Researcher: The target is alpha-mannosidase from Mycobacterium tuberculosis, possibly just one domain: MPFTLGAGAHLQADIALSIPAGAPPGPYPVRAQLRVVDTAVPAAWRQVVEDVCVVTVGADSDLEELVYLVDGPADIELAAGDRARLAVTIGSRAHAELALDAHSISPWGTWEWIGPPALGAVLPARGMAKLAFDVTPPAWLEPGQWWALVRVGCAGQLVYSPAVKVSVT

The starting nanobody, numbered sequentially along its chain, is: DVQLVESGGGLVQPGGSLRLSCAASESIIRRNNMAWYRQGPGEQRELVAVILLDGFALYADSVKGRFTISRDNAKNMVYLLMSNLRPEDTAVYYCNRRSTAPWGQGTQVTVSS

Here is the predicted structure of the unmutated complex.
Amino acid sequence: MPFTLGAGAHLQADIALSIPAGAPPGPYPVRAQLRVVDTAVPAAWRQVVEDVCVVTVGADSDLEELVYLVDGPADIELAAGDRARLAVTIGSRAHAELALDAHSISPWGTWEWIGPPALGAVLPARGMAKLAFDVTPPAWLEPGQWWALVRVGCAGQLVYSPAVKVSVT
Amino acid sequence: DVQLVESGGGLVQPGGSLRLSCAASESIIRRNNMAWYRQGPGEQRELVAVILLDGFALYADSVKGRFTISRDNAKNMVYLLMSNLRPEDTAVYYCNRRSTAPWGQGTQVTVSS
């Protein structure tokens, strides 16, 4: 849907989600795409794609054949100004070492304190790797609850953790 | 109602062996991937080994080659055979299906001369 923003303006939009009948159980990333049609903007900046949340359908997702979630994450509770970890452990059945990349996913407006930036790591052959992102709510943050999860890319697969609750007191 | 019961811990000399056992009051073990965790004094609980439903096992680097995880789905049991034990293996050992599920009491393993 097209819109125009002036300097210093911002937009809030509601997007309706529909789950197709027969969709397999499991987590589904919701991806927003922003496309800028103003030709005065450099081409590299005319499209932004961001995973904005995960919707879980039914039972747990299908088992991964090669790379899979072994453990985590857990719900987080902390005071503003404190530090906690958003962590997962990923396992591999592969007979070779694999490179993996991971991103924390959390609501708009939390990116300064839930899990930026992305992480790279090595997933050992037939081994495990632990990945952790800092959760560091600033001391001035008012109490509230948010969601967060981890997306891991490895060996042509994407593995999503369940979403967890982040509670700041 | 559902509880995980760890057993088989004790005091052992360096280089010794122990076999830990994990039982459950329901079919939790034969229906889940299972793991052993340990927590040393003043440390956070850490993952030691994982066994998948089909018997595929994974190990933390610190225990590879020394520890063996196994399962007996017919008996609803998981085991951890620990060999060539070292003082740094001293910890309370826990089994669980994942770190976010309720924990049992654990079993103490102490390795000292």

Modeller: All structures and binding effects here come from computation, not measurement.

Researcher: What does S99T do to the strength of the complex?

Modeller: It is predicted to weaken it. Ser99, in the binder's CDR3, hydrogen-bonds to the target's Asp71 through both backbone and side chain, whereas the mutant cannot be placed reliably on the target. Threonine keeps the hydroxyl, so its branching methyl may disturb the local geometry. The starting sequence remains the working design.

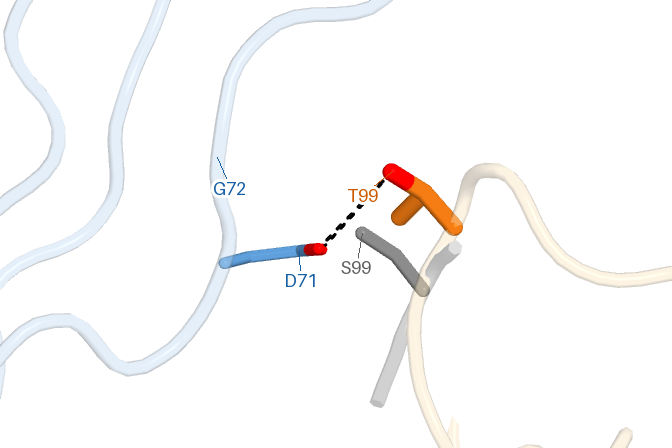
S99T beside Asp71 and Gly72, with the old side chain gray, the new one orange and target residues blue. Only one of the repeated predictions is pictured each time, with dashes for its possible hydrogen bonds; a bond that most other predictions lack is treated as absent in the text.

Researcher: True or false: Y59S makes the nanobody a weaker binder.

Modeller: False; predicted binding barely shifts. This CDR2 position only grazes the target's Met128, whether it holds tyrosine or serine, so the ring apparently contributes little. The working design is unchanged.

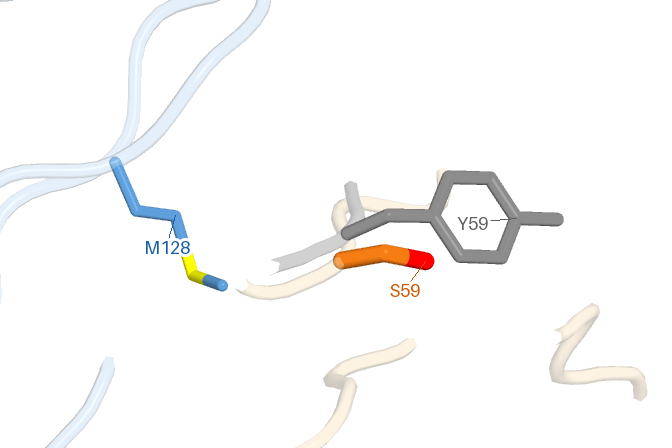
Y59S with the target's Met128.

Researcher: Characterise the effect of L58I on binding.

Modeller: Unfavourable: predicted binding suffers. Leu58 in CDR2 lies against the target's Tyr68, Gly127 and Met128, and no dependable complex emerges with isoleucine. The two are equally large and similarly hydrophobic, which suggests that shape matters: isoleucine branches closer to the backbone. Leucine stays.

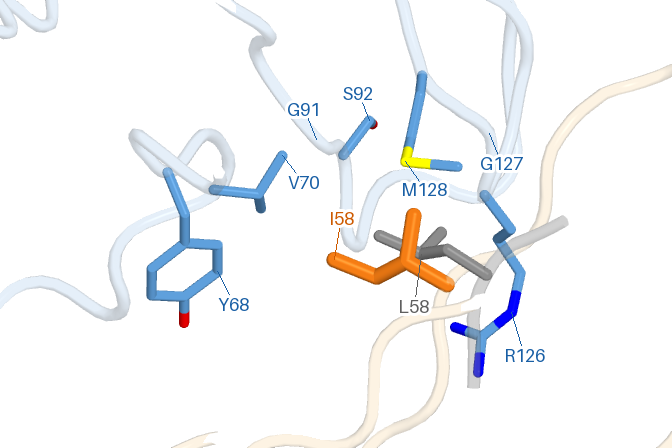
L58I amid target residues including Tyr68, Gly127 and Met128.

Researcher: What does V50F/Y59S/T100N do to the complex?

Modeller: It strengthens it in the prediction. In CDR2, Val50 touches the target's Val70, while the larger Phe50 reaches Tyr68 as well. The binder's framework Leu47 also gains contact with Val70. Asn100 in CDR3 rests against the target's Ala74, as threonine does, and Ser59 still skims Met128. Fuller hydrophobic packing is a plausible explanation, but the substitutions arrive together, so none can take the credit. This mutant becomes the working design.

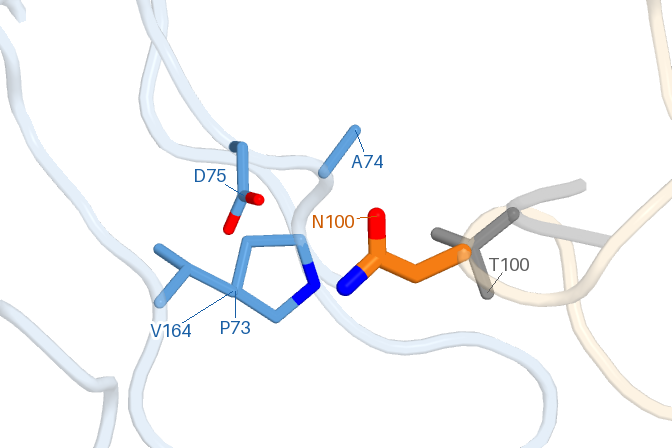
The T100N substitution near the target's Pro73, Ala74, Asp75 and Val164.

Researcher: True or false: F56D weakens binding.

Modeller: False; computed binding is about the same. Phe56 in CDR2 leans on the target's Tyr68, Arg93 and Arg126. Aspartate gives up that packing but forms salt bridges with both arginines, so charge pairing seems to compensate for the ring. The working design keeps Phe56.

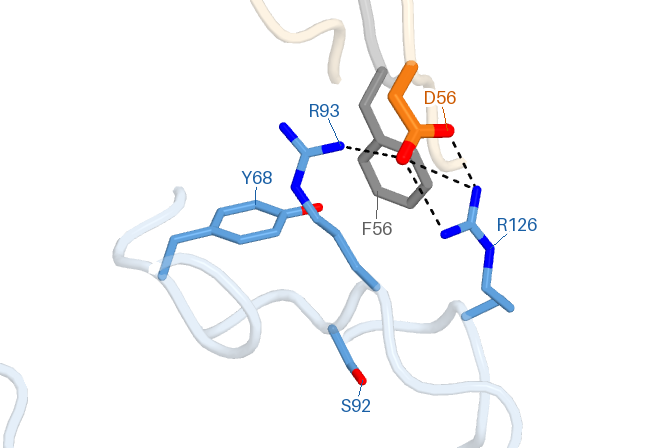
F56D with the target's Tyr68, Ser92, Arg93 and Arg126.

Researcher: Characterise the effect of F50W/F56W/N100I.

Modeller: Strongly unfavourable: predicted binding suffers badly. The mutant enlarges both phenylalanines that meet the target's Tyr68 and puts a branched hydrophobic residue in place of the asparagine beside Ala74. It has no trustworthy bound arrangement. Crowding by the tryptophans is conceivable, but the blame cannot be assigned, and nothing is carried forward.

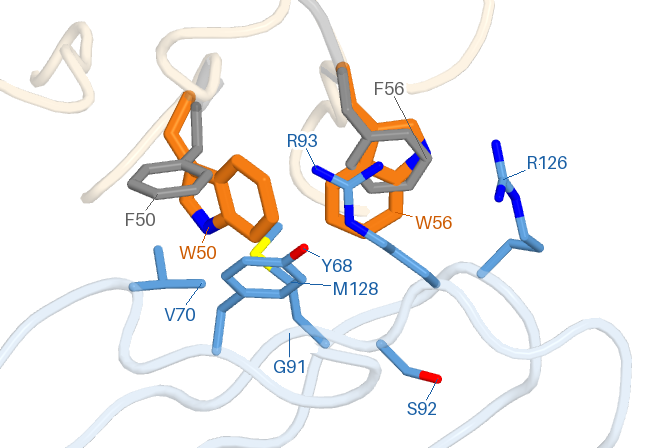
F50W and F56W among target residues including Tyr68, Val70, Arg93 and Arg126.

Researcher: What does F50Y/D54I/F56D do to the strength of the complex?

Modeller: It is expected to weaken it greatly, and where this mutant sits is uncertain. Replacing Asp54 in CDR2 removes the charge that pairs with the target's Arg93, while Tyr50 brings a hydroxyl to the hydrophobic contact with Tyr68 and Val70. F56D is tolerated alone, so suspicion falls on the other two substitutions or on the combination. The working design stands.

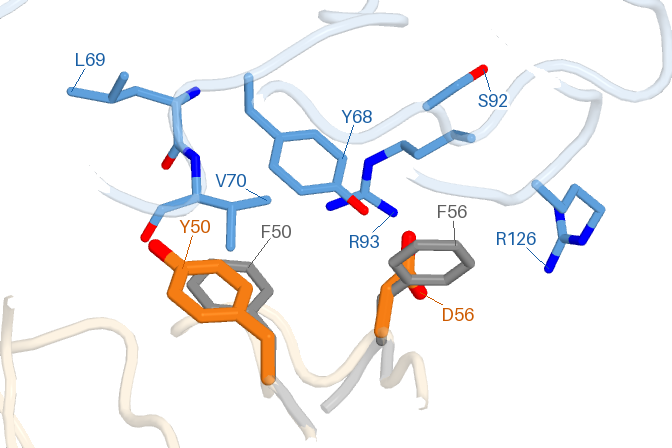
F56D and F50Y, with the mutant laid onto the earlier design's pose, near the target's Tyr68, Val70, Arg93 and Arg126.

Researcher: True or false: N100K makes it a weaker binder.

Modeller: True, it is modelled as weaker. Asn100 rests on the target's Ala74, but lysine finds no lasting partner, even with the acidic Asp75 nearby. Other contacts shift: the binder's Phe50 gains Met128 while Leu58 loses it, and its Arg98 meets Leu69 and Asp71. A long, flexible side chain may suit this spot less well than a compact one. Asn100 is retained.

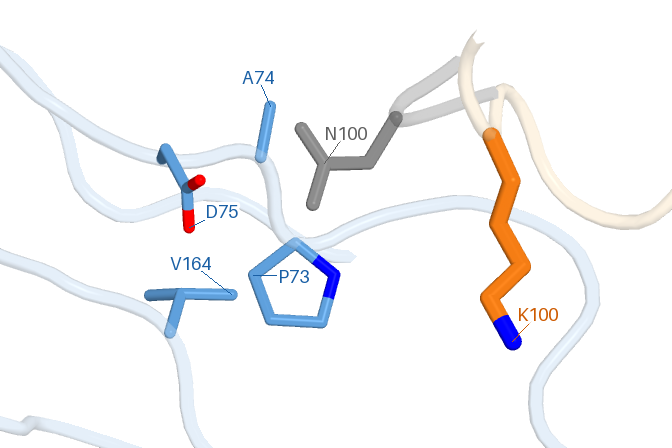
N100K near the target's Pro73, Ala74, Asp75 and Val164.

Researcher: Characterise the effect of L52M/L58F/R98Y.

Modeller: Very unfavourable: computed binding falls sharply. In the working design, Leu52 in CDR2 touches the target's Tyr68, Leu58 fits against Tyr68 and the stretch from Arg126 to Met128, and Arg98 in CDR3 just brushes Asp71. The mutant yields no credible complex. Disturbing Leu58 would fit the L58I result, though any of these substitutions could contribute. None is kept.

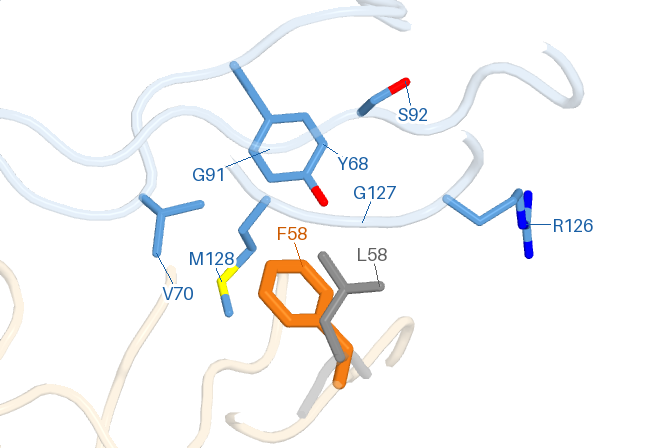
The L58F substitution among target residues including Tyr68, Arg126, Gly127 and Met128.

Researcher: What does L52A do to the complex?

Modeller: It is predicted to strengthen it. Alanine still touches the target's Tyr68 despite being much smaller, and the binder's Leu58 gains contact with Gly91. Trimming the side chain may let CDR2 settle more snugly against the target's strands. Ala52 joins the working design.

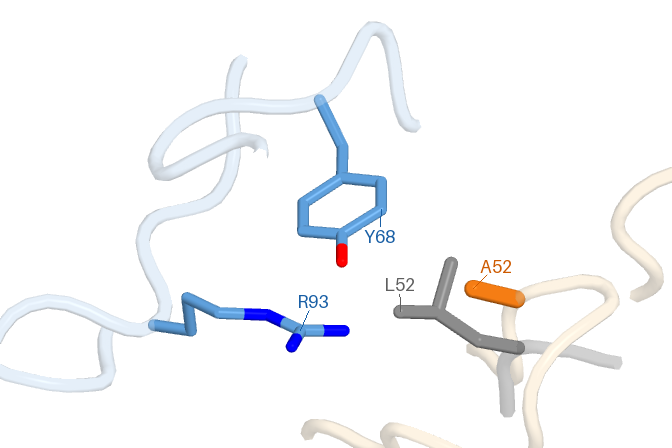
L52A with the target's Tyr68 and Arg93.

Researcher: True or false: A52Y weakens binding.

Modeller: True, the expected binding is weaker. Tyrosine loses alanine's contact with the target's Tyr68 and makes only a glancing one with Arg93. With alanine ahead of both leucine and tyrosine, the likely reading is that there is little room here. Ala52 stays.

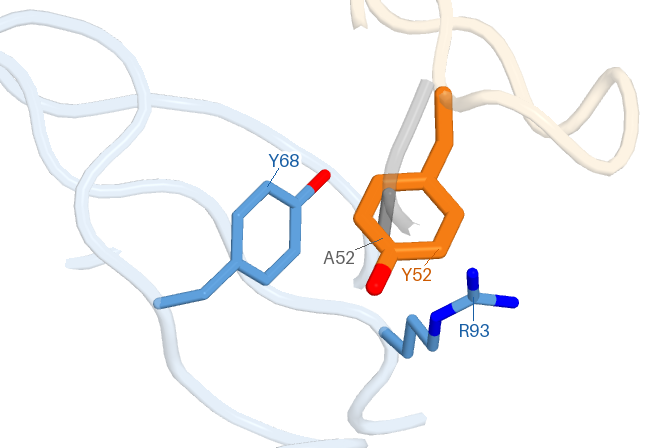
A52Y with the target's Tyr68 and Arg93.

Researcher: Characterise the effect of S99R.

Modeller: Favourable: predicted binding improves. Serine's hydrogen bonds to the target's Asp71 give way to a salt bridge, and the arginine also lies against Ala74. The binder's Leu47 now touches Asp71, and its Asn100 hydrogen-bonds to Asp75. A positive charge suits this acidic patch, and since arginine is unbranched near the backbone, threonine's problem may be shape rather than size. This is the new working design.

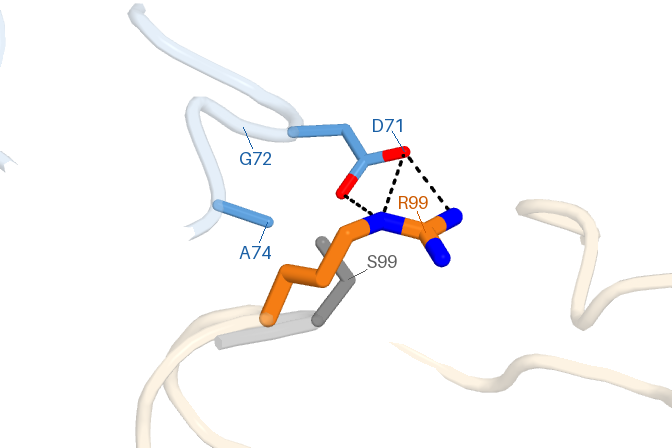
S99R with the target's Asp71, Gly72 and Ala74.

Researcher: What does F50D do to the strength of the complex?

Modeller: It weakens the modelled complex. Aspartate still touches the target's Val70 but no longer reaches Tyr68. The binder's Ala52 loses Tyr68 too, although Leu47 picks up Thr89. Putting a charge against a hydrophobic surface while uncovering the tyrosine is probably costly. Phe50 remains.

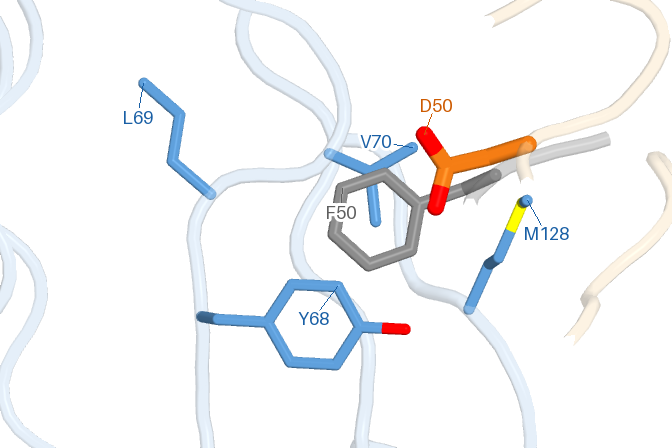
F50D with the target's Tyr68, Leu69, Val70 and Met128.

Researcher: True or false: F56G makes it a weaker binder.

Modeller: True, it is predicted to be far weaker. Phe56 spans the target's Tyr68, Ser92, Arg93 and Arg126, and glycine holds on to none of them. The binder's Ala52 also loses Tyr68, while Leu58 gains it but lets go of Gly91 and Arg126. Unlike aspartate, glycine offers nothing in exchange for the ring, and it may loosen the loop as well. The mutant is set aside.

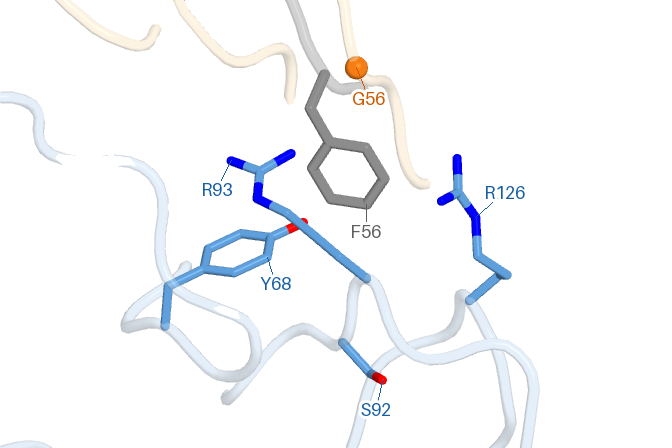
F56G with the target's Tyr68, Ser92, Arg93 and Arg126.

Researcher: Characterise the effect of F56Y.

Modeller: Neutral: computed binding is essentially unaltered. Tyrosine preserves the ring's contacts and adds a hydrogen bond to the backbone of the target's Ser92. Meanwhile, the binder's Asn100 loses its hydrogen bonds to Asp75, which may offset the gain. The working design still carries Phe56.

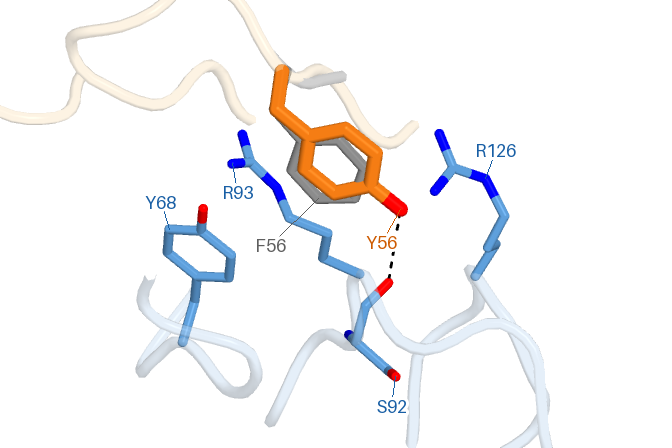
F56Y with the target's Tyr68, Ser92, Arg93 and Arg126.

Researcher: What does R98S do to the complex?

Modeller: It strengthens it, according to the prediction. Neither arginine nor serine at this position keeps a consistent contact with the target, so direct interactions do not explain the result. The neighbouring Arg99 does gain packing against the target's Asp71, perhaps because removing an adjacent bulky positive residue helps it settle. Ser98 enters the working design.

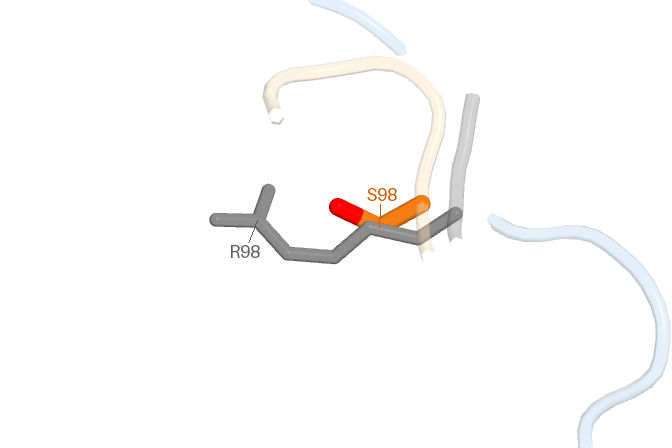
R98S, with no target residue close enough to be drawn.

Researcher: Which design comes out best overall?

Modeller: That last mutant, which carries V50F/L52A/Y59S/R98S/S99R/T100N relative to the start. It is predicted to bind far better than the starting nanobody, and its interface is modelled with confidence.

Its sequence is: DVQLVESGGGLVQPGGSLRLSCAASESIIRRNNMAWYRQGPGEQRELVAFIALDGFALSADSVKGRFTISRDNAKNMVYLLMSNLRPEDTAVYYCNRSRNAPWGQGTQVTVSS

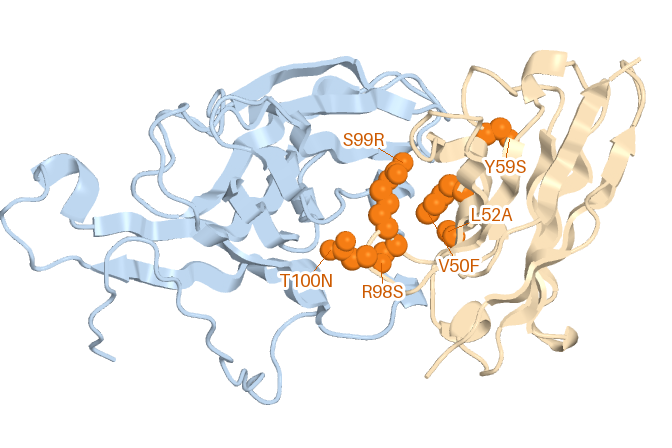
The whole final complex, with the target pale blue, the binder pale orange and side chains that differ from the start as orange spheres.

Researcher: So what does this target want from a binder?

Modeller: The predictions favour hydrophobic cover for its strands, with complementary charges on the flanking loops. On the binder, that means phenylalanine at 50 over the target's Tyr68 and Val70, a small alanine at 52, and leucine at 58 against Gly91 and Arg126 to Met128. Framework Leu47 extends the cover across Val70, Asp71, Thr89 and Met128, though it is never varied.

At the target's basic patch, the binder's Asp54 pairs with Arg93, although its contribution is not isolated. Position 56 needs a side chain that engages Arg93 and Arg126: phenylalanine or tyrosine by packing, or aspartate by charge. At the acidic patch, the predictions favour Arg99 paired with the target's Asp71, which framework Tyr37 also hydrogen-bonds. Asn100 sits alongside, meeting Ala74 and Asp75. Serine is preferred to arginine at 98, and position 59 appears to matter little.

The predictions argue against aspartate at 50, bulk at 52, glycine at 56, isoleucine at 58, threonine at 99 and lysine at 100. Larger rings at 50 and 58, and tryptophan at 56, are suspect too, but appear only in combination with other substitutions.